Biochemist: The target is an acyltransferase from Flavobacteriales, and the binder is a 94-residue minibinder.
Target sequence: MFPQNIILGDYVYLGPGGMINAMGGVEICTGTIIGPNFLILSANHNFNSKKLVPYDETHILKKVTIGVGCWIGANVILTPGTTIGKGVIIGAGAVVSGIIPDYSIVVGNPAKIIKQRDKEQFDLLISQEAYYLKSKNGGIIKPNFDGI
Starting binder sequence: DAEEFARSIGSVLRVLFDQKFDTGEGQGVDITPGTSDGPAARRFQAEMDALSERLAAAKDRAEGRRILDEQLAAVRRFAEETGFSYYTVRIRRV

Co-folded model of the target and the binder:
């Protein structure tokens, strides 16, 4: 039995053409905007198999998490186990693995942290709930669908 | 379990609903279950495709909300019919 859990916060945008493999779990926190053609992978085939090549029917599950208020560019790939902190910006076309600290600006393949954004300004805006999609909704903020 | 699967997919559908009205972009979802070729999976995907097209054409949020409710009901029926199993969710242009 595979855990299949996609958890999305409020004011999240998922770009067209994106794909989520949620076999290992995926959480995308409030305010994060993800551009087109993203790929989020939360599982690997078991390439450590002693039975078959290149892998067997089992999987290695590693949750992917994306913090509050991130901007993930077009054509970004997040590999299993990637943990992205809050306020992170990932440049288009990057391939990201491992832990990306809060407030980082990341580009490339392999992904590199090239800058930190202004921590104090970001945190202030978050405390004010100044999410881009909240501003576009004109106050139409949360769906009233509880059956989900 | 079926409720967990339904909540997971429902979260994606809610986000796409908001996107339609906030940005004008109508988008559907492809769900690839662990048993991808079963009759239930094909029926479910056909129903979801039709509902996604209707949502993209919806005139206002009230009409869209009724369509979203239909999408959520379809997901719940699929989850109950097939049990707990899916691997990928794809966001596609309608």
């Amino acid at each position: 039995m595979f855990p299949q859990n996609i958890i999305l916060g409020d004011y999240v945008y998922l770009g067209p053409g994106g794909m989520i493999n949620a076999m290992g779990g995926v959480e995308i926190c409030t305010g994060t905007i993800i551009g087109p053609n993203f790929l989020i992978l939360s599982a690997n085939h078991n390439f450590n198999s002693k039975k078959l090549v290149p892998y067997d029917e089992t999987h290695i599950l590693k949750k992917v998490t994306i913090g509050v208020g991130c901007w993930i560019g077009a054509n970004v790939i997040l590999t299993p186990g990637t943990t992205i902190g809050k306020g992170v910006i990932i440049g288009a076309g990057a391939v990201v693995s491992g832990i990306i600290p809060d407030y980082s600006i990341v580009v490339g393949n392999p992904a590199k942290i090239i800058k930190q954004r202004d921590k104090e300004q970001f945190d202030l805006l978050i405390s004010q709930e100044a999410y881009y999609l909240k501003s576009k909704n004109g106050g139409i903020i949360k769906p009233n669908f509880d059956g989900i | 379990d079926a409720e967990e699967f339904a909540r997971s997919i429902g979260s994606v559908l809610r986000v796409l609903f908001d996107q339609k009205f906030d940005t004008g972009e109508g988008q559907g979802v492809d769900i690839t279950p662990g048993t991808s070729d079963g009759p239930a999976a094909r029926r479910f995907q056909a129903e979801m495709d039709a509902l996604s097209e209707r949502l993209a054409a919806a005139k206002d949020r009230a009409e869209g909300r009724r369509i979203l409710d239909e999408q959520l009901a379809a997901v719940r029926r699929f989850a109950e019919e097939t049990g707990f199993s899916y691997y990928t969710v794809r966001i596609r242009r309608v």
The structures are computed too, and every effect on binding here is a structure prediction model's presumably reasonable guess, not a measurement. The first step makes three substitutions in the binder: glycine in place of Val15 on helix 1, histidine in place of Tyr87 in the loop before strand 2, and glutamine in place of Arg93 near the end of that strand. What happens?

Structural biologist: Predicted affinity falls sharply, so the starting design remains the parent. In the parent, Val15 sits against target Leu8, Val12 and Leu14, Tyr87 pairs backbone to backbone with target Ala22, and Arg93 lies against target Pro16. The model finds no trustworthy placement for the variant, so its contacts can't be read. Glycine has no side chain to fill a greasy site, which may contribute, but the three changes can't be separated.

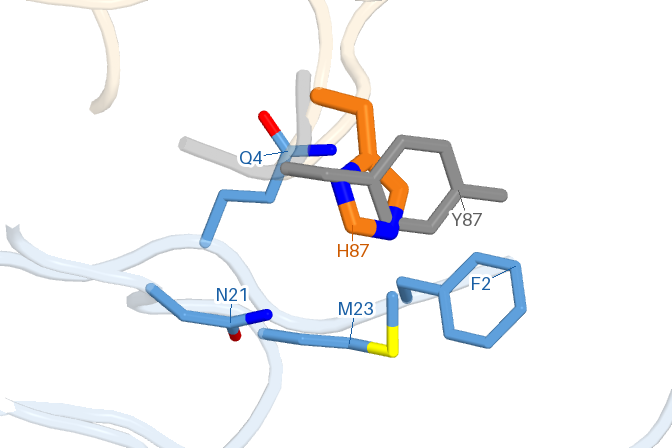
Histidine in place of Tyr87, laid onto the parent's pose, with the old side chain gray, the new one orange and target Phe2, Gln4, Asn21 and Met23 blue. The close-ups each come from a single predicted structure, whose polar contacts are dashed; the description keeps to bonds found in a majority of the models.

Biochemist: Next come leucine in place of Met48 on helix 2, proline in place of Phe84, and threonine in place of Ser85, the last two in the loop leading to strand 2. Does that matter?

Structural biologist: Hardly: predicted affinity stays about level, and the parent is kept. Position 48 has no steady contact with the target before or after. Phe84 only grazes target Met1, Phe2 and Pro3, while Pro84 settles against Phe2. Ser85's light touch on target Gln4 disappears with threonine. Probably little changes because these residues contributed little to begin with.

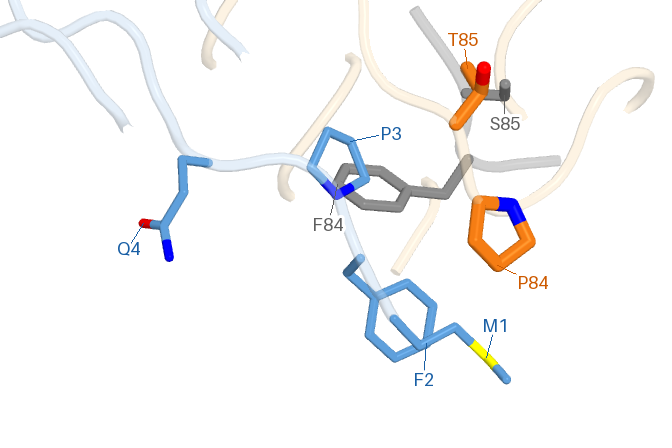
Proline in place of Phe84 and threonine in place of Ser85, near target Met1, Phe2, Pro3 and Gln4.

Biochemist: Now three polar or charged positions: serine in place of Asp22 on helix 1, histidine in place of Arg65 on helix 3, and glutamate in place of Arg90 on strand 2. How does the parent compare?

Structural biologist: The parent stays well ahead, as predicted affinity falls sharply. Its Asp22 hydrogen-bonds to target Asn137, Arg65 hydrogen-bonds to target Asn144 and leans on Phe145, and Arg90 lies along target Met19. The variant's placement is too uncertain to show what replaces them. Glutamate reverses the charge at 90, a plausible source of trouble, though the step can't assign blame.

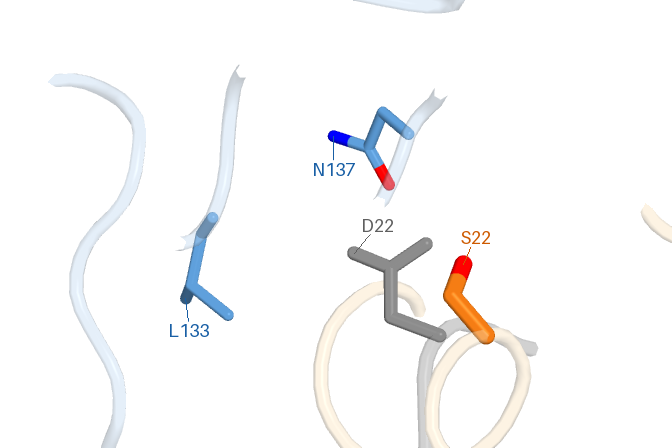
Serine in place of Asp22, laid onto the parent's pose, near target Leu133 and Asn137.

Biochemist: What about lysine in place of Arg76 on helix 3, glutamate in place of Phe84, and valine in place of Ile91 in the middle of strand 2?

Structural biologist: Predicted affinity is essentially unchanged, and the parent carries on. Residue 76 has no steady target contact either way, and Glu84 loses Phe84's faint touches. Ile91 sits against target Leu14 and Gly18 and pairs through its backbone with Gly17 and Gly18. Val91 gives up that side-chain packing but keeps the pairing, which may be why the smaller residue is tolerated here.

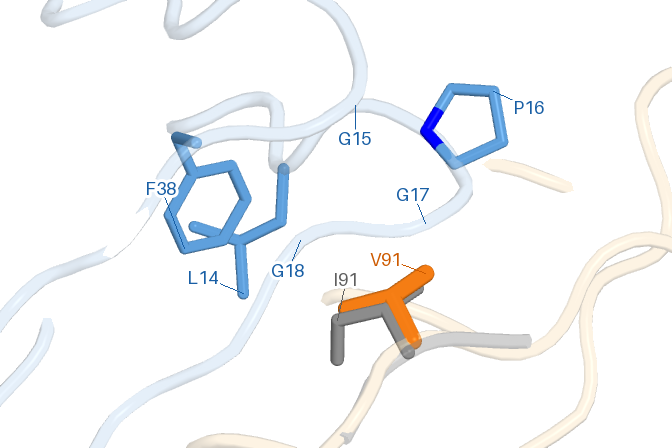
Valine in place of Ile91, near target Leu14, Gly15, Pro16, Gly17, Gly18 and Phe38.

Biochemist: Then try larger side chains: tyrosine in place of Ser8 on helix 1 and tryptophan in place of Ile91, together with histidine in place of Tyr87. Is there room?

Structural biologist: Apparently not, since predicted affinity drops sharply and the parent is retained. Ser8 nestles against target Asn5 and Ile6, and its side chain hydrogen-bonds to the backbone of Ile6. Ile91 and Tyr87 supply the strand and loop pairings already described. None of this can be traced in the variant, whose position is unresolved. Sheer bulk at 8 and 91 is a reasonable suspect, but the substitutions came together.

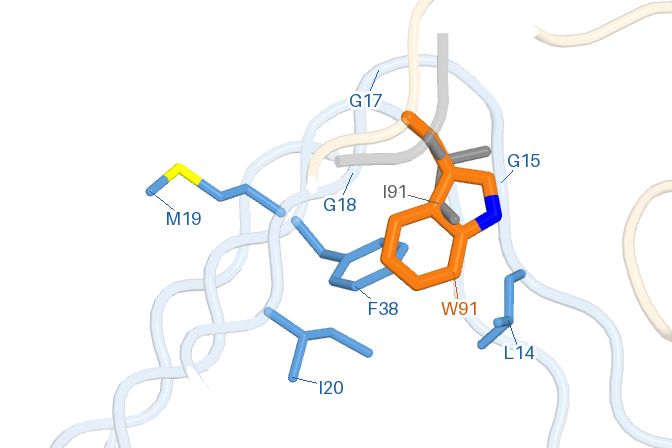
Tryptophan in place of Ile91, near target Leu14, Gly15, Gly17, Gly18, Met19, Ile20 and Phe38.

Biochemist: Position 8 can be tested alone, with histidine in place of Ser8. Histidine is polar too, so does it substitute well?

Structural biologist: No, predicted affinity falls, though less steeply than in the previous step, and serine stays in the parent. His8 still rests against target Asn5 and now reaches Ile7, but it loses both the packing against Ile6 and the hydrogen bond to that residue's backbone. Being polar is evidently not enough; serine's small size probably helps it fit.

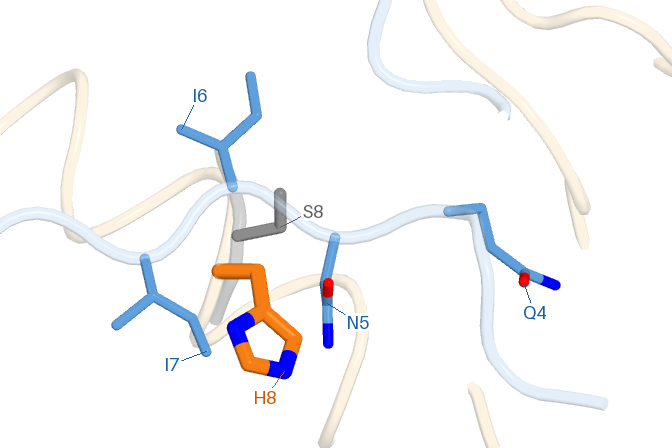
Histidine in place of Ser8, near target Gln4, Asn5, Ile6 and Ile7.

Biochemist: Another single substitution on helix 1: leucine in place of Gln19. The target has hydrophobic residues nearby, so does leucine gain?

Structural biologist: It loses: predicted affinity falls, and the parent keeps its glutamine. Gln19 lies against target Tyr13 and Leu14 while its side chain hydrogen-bonds to Leu14's backbone. Leu19 retains only the Tyr13 contact. Elsewhere, binder Thr23 gains target Lys136, and Ile91 exchanges Gly18 for Pro16. The likely cost is the hydrogen bond, which leucine's side chain can't make.

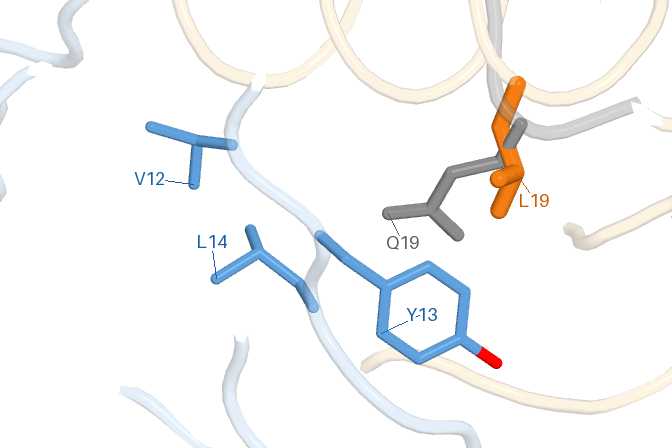
Leucine in place of Gln19, near target Val12, Tyr13 and Leu14.

Biochemist: Tyrosine in place of Gln19 would at least bring a hydroxyl. It comes with valine in place of Gly10 on helix 1 and threonine in place of Arg65 on helix 3. Better?

Structural biologist: Much worse, with a sharp fall in predicted affinity, so the parent holds. Tyr19 rests on target Tyr13 but, like leucine, makes no hydrogen bond to Leu14. Thr65 drops Arg65's contacts with target Asn144 and Phe145, and Val10 merely brushes Phe145. Binder Val15 also loses Leu14, and Glu25 loses its hydrogen bond to Tyr13. Losing polar contacts at both 19 and 65 may explain the drop, in unknown shares.

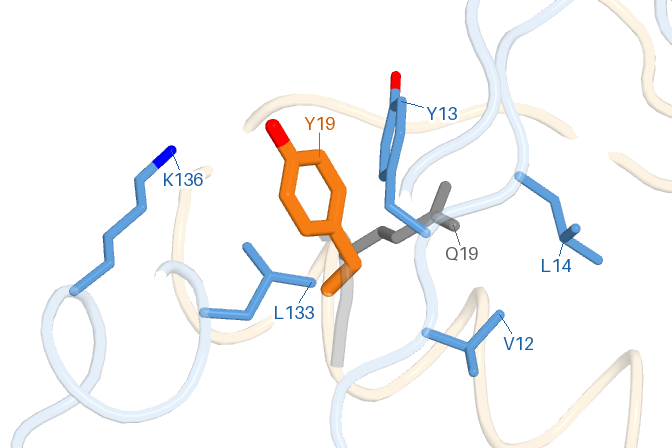
Tyrosine in place of Gln19, near target Val12, Tyr13, Leu14, Leu133 and Lys136.

Biochemist: Consider strand 1, with one substitution: tyrosine in place of Gln27. What does an aromatic ring do there?

Structural biologist: Predicted affinity rises, and this variant becomes the new parent. Gln27 only lies against target Pro16; Tyr27 keeps that contact and adds a hydrogen bond to target Tyr13. The binder shifts somewhat, Glu25 gives up its own bond to Tyr13, and Ile91 moves from Gly18 to Pro16. Tyrosine probably suits the spot because its ring can cover a proline while its hydroxyl serves a polar neighbor.

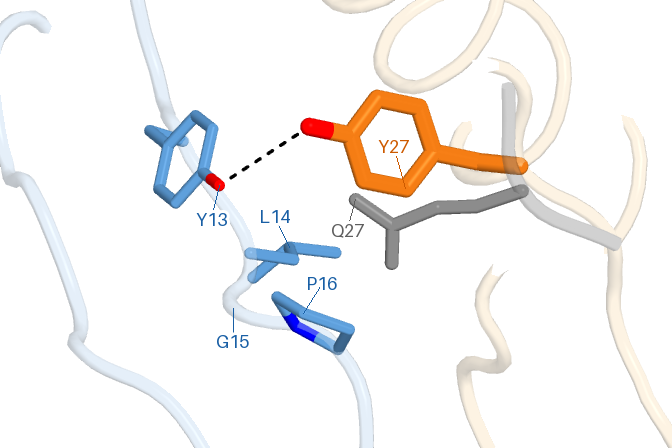
Tyrosine in place of Gln27, near target Tyr13, Leu14, Gly15 and Pro16.

Biochemist: With Tyr27 in the parent, the next step puts histidine in place of Ser85, phenylalanine in place of Thr88 on strand 2, and isoleucine in place of Arg93. Does more hydrophobic surface pay?

Structural biologist: Not in this combination: predicted affinity falls, and the Tyr27 parent stays. Ile93 actually gains a lot, reaching target Leu14, Gly15, Pro16, Gly18 and Phe38 and pairing with Gly17 and Gly18, and His85 meets Met1. But the binder shifts. Phe88 loses Thr88's contact with target Asn21, Tyr27 loses its bond to Tyr13, and Tyr87 loses its pairing with Ala22. Those losses may outweigh the gains, though no single substitution can be blamed.

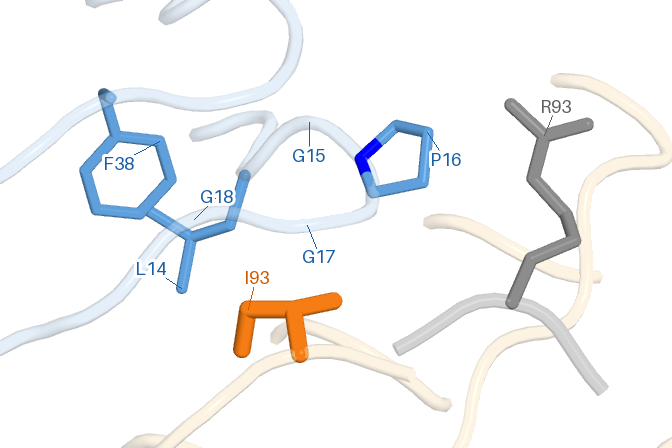
Isoleucine in place of Arg93, with the old binder laid onto the new pose, near target Leu14, Gly15, Pro16, Gly17, Gly18 and Phe38.

Biochemist: Now trimming: histidine in place of Arg61 on helix 3, valine in place of Ile91, and alanine in place of Arg93. Valine was tolerated earlier; is it again?

Structural biologist: This set isn't, as predicted affinity falls and the parent remains. Val91 keeps target Leu14 and the pairing with Gly17 and Gly18 but loses Pro16. Ala93 only skims Pro16, where Arg93 had rested firmly, and His61 loses a faint touch on Asn137. Less side chain over Pro16 is a plausible cause, but the step doesn't say which change matters most.

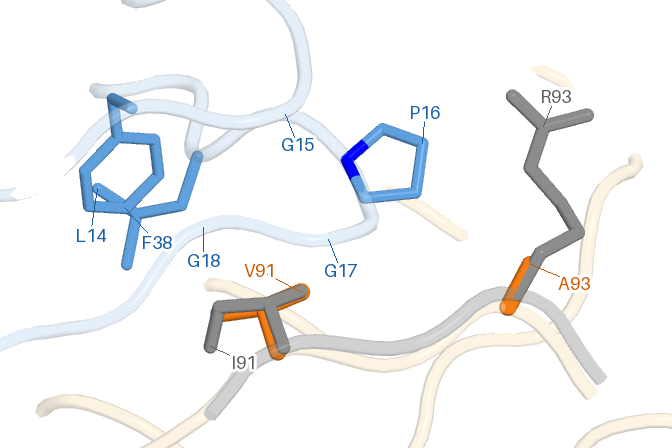
Valine in place of Ile91 and alanine in place of Arg93, near target Leu14, Gly15, Pro16, Gly17, Gly18 and Phe38.

Biochemist: A single change on strand 2: proline in place of Val89. Can the strand accept it?

Structural biologist: Poorly. Predicted affinity falls, and valine stays in the parent. Oddly, Pro89 is still modelled pairing with target Ile20, and it rests against Ile6 and Ile20. The visible loss is next door, where Tyr87 no longer pairs with Ala22, despite new contacts such as Arg7 bonding to Asn5. Proline lacks a backbone N-H and generally disturbs strands, which probably underlies the drop.

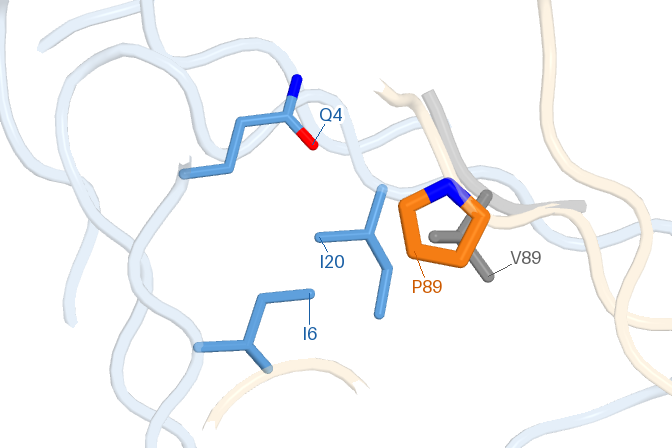
Proline in place of Val89, near target Gln4, Ile6 and Ile20.

Biochemist: Next, tryptophan in place of Val12 on helix 1, isoleucine in place of Thr88, and tyrosine in place of Arg93. What does the model make of them?

Structural biologist: It predicts a sharp fall in affinity, leaving the parent unchanged. Val12 normally sits against target Ile6, Thr88 against Asn21 and Arg93 against Pro16. The variant can't be placed reliably, so the contacts don't explain the result. Tryptophan may simply be too large for valine's place, but the other two changes could share responsibility.

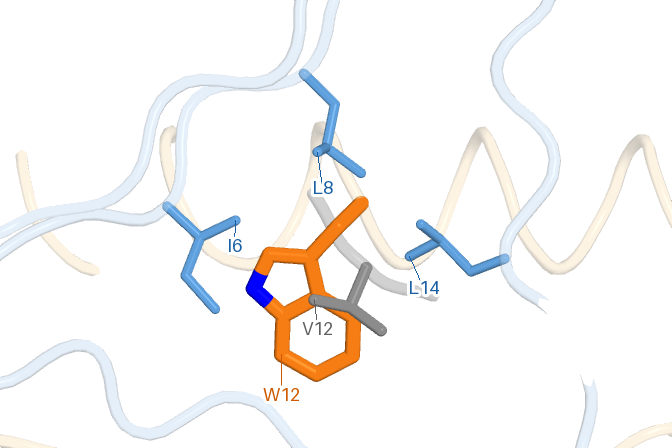
Tryptophan in place of Val12, near target Ile6, Leu8 and Leu14.

Biochemist: Another trio: arginine in place of Ser11 on helix 1, leucine in place of Tyr87, and methionine in place of Thr88. How does this compare?

Structural biologist: Predicted affinity rises, and all three substitutions pass into the new parent. Ser11 had only grazed target Ile6 and Leu8; Arg11's side chain hydrogen-bonds to Ile6's backbone and lies against Leu8. Leu87 keeps the pairing with Ala22, adds a backbone hydrogen bond to Gln4, and rests on Gln4, Asn5, Ile6 and Ala22. Met88 holds Asn21 and adds Met19. Longer or greasier side chains seem to suit these places, but the credit belongs to the set.

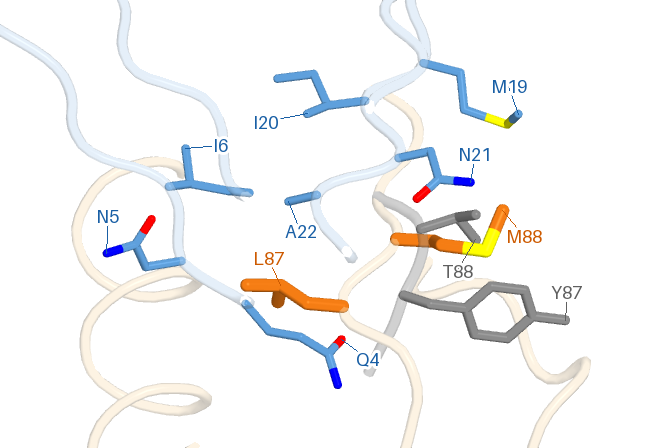
Leucine in place of Tyr87 and methionine in place of Thr88, near target Gln4, Asn5, Ile6, Met19, Ile20, Asn21 and Ala22.

Biochemist: From that parent, take tyrosine in place of Ile91, alone. Is an aromatic acceptable here, as it was at 27?

Structural biologist: No, predicted affinity falls sharply, and isoleucine remains in the parent. Ile91 sits against target Leu14 and Pro16 while pairing with Gly17 and Gly18. With tyrosine, the model can no longer place the binder confidently. Since this is the only change, position 91 itself is responsible, probably because the side chain is too big.

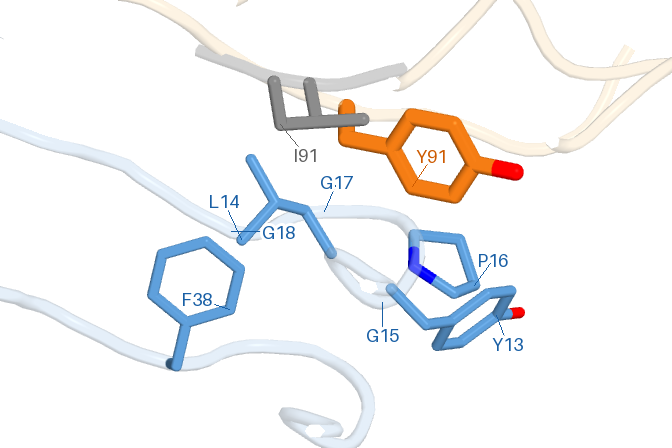
Tyrosine in place of Ile91, near target Tyr13, Leu14, Gly15, Pro16, Gly17, Gly18 and Phe38.

Biochemist: Now leucine in place of Asp22, threonine in place of Ser85, and isoleucine in place of Val89. Any movement?

Structural biologist: Practically none; predicted affinity is about the same, so the parent stays. Leu22 settles against target Leu133, Lys136, Asn137 and Ile140, where Asp22 had only light touches, and Thr85 gains a backbone hydrogen bond to Gln4. Against that, Ile89 keeps Ile6 and its pairing but loses its packing on Ile20, and Leu87 no longer rests on Gln4. Gains and losses may roughly cancel.

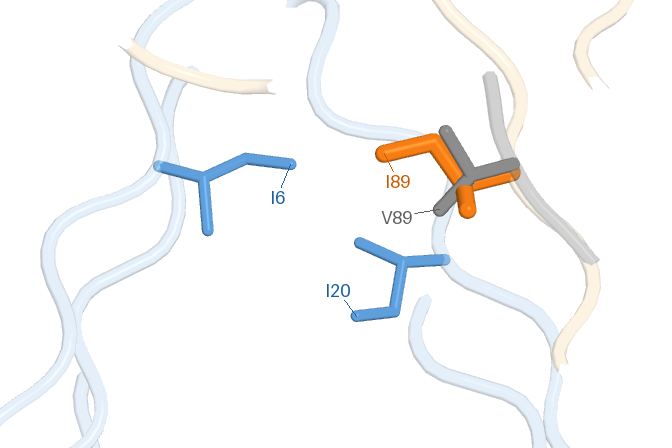
Isoleucine in place of Val89, near target Ile6 and Ile20.

Biochemist: And aspartate in place of Met88, on its own?

Structural biologist: Predicted affinity falls sharply, and methionine stays. Asp88 even gains a hydrogen bond to target Asn21 and still touches Met19. Yet neighboring Leu87 loses its backbone bond to Gln4 and its packing on Gln4 and Asn5. A charged side chain is probably a poor match for greasy Met19, and one new hydrogen bond doesn't make up for it.

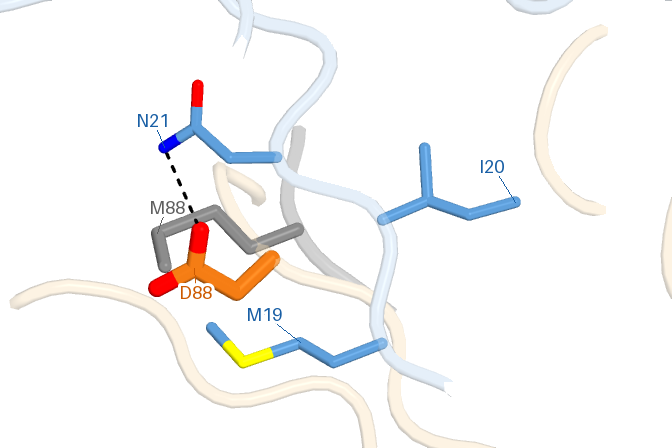
Aspartate in place of Met88, near target Met19, Ile20 and Asn21.

Biochemist: So which design stands at the end?

Structural biologist: The one with Arg11, Tyr27, Leu87 and Met88. Its predicted affinity is far above the starting design's, and its modelled interface is confident.
Final binder sequence: DAEEFARSIGRVLRVLFDQKFDTGEGYGVDITPGTSDGPAARRFQAEMDALSERLAAAKDRAEGRRILDEQLAAVRRFAEETGFSYLMVRIRRV

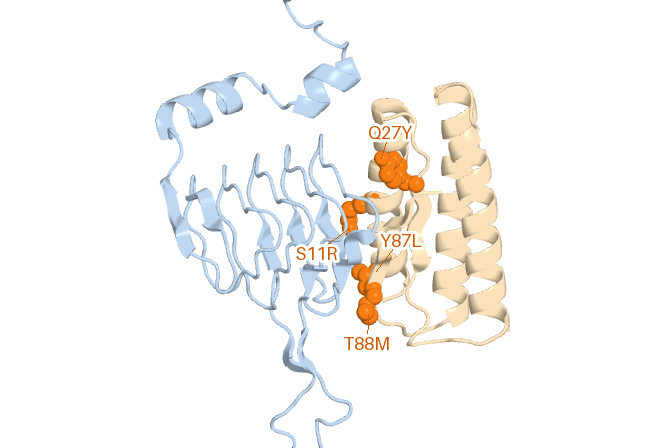
The whole final complex, with the target pale blue, the binder pale orange and the side chains that differ from the start shown as orange spheres.

Biochemist: What, then, does this target want from a binder?

Structural biologist: The predictions favor a strand 2 that pairs with the target's edge from Gly17 to Ala22. Position 91 needs a medium-sized aliphatic: isoleucine is best supported, valine gave mixed results in combinations, and tyrosine alone is heavily penalized. Position 89 favors valine, with isoleucine apparently tolerated and proline disfavored. At 88, methionine suits Met19 and Asn21, while aspartate should be avoided.

On helix 1, keep small Ser8 and hydrogen-bonding Gln19, each reaching a target backbone; histidine at 8 and leucine at 19 both cost predicted affinity on their own. Val12 and Val15 fill greasy sites, though their replacements were only tried in company. Tyr27 is the clearest single gain, covering Pro16 and bonding to Tyr13.

Arg11 and Leu87 look favorable, but they arrived together with Met88, so their separate worth is unknown. Arg93 is best left alone: every set that replaced it lost predicted affinity, though never in isolation. Positions 48, 76, 84 and, for threonine, 85 appear forgiving, so they offer little leverage. Above all, count what a substitution gives up as well as what it gains.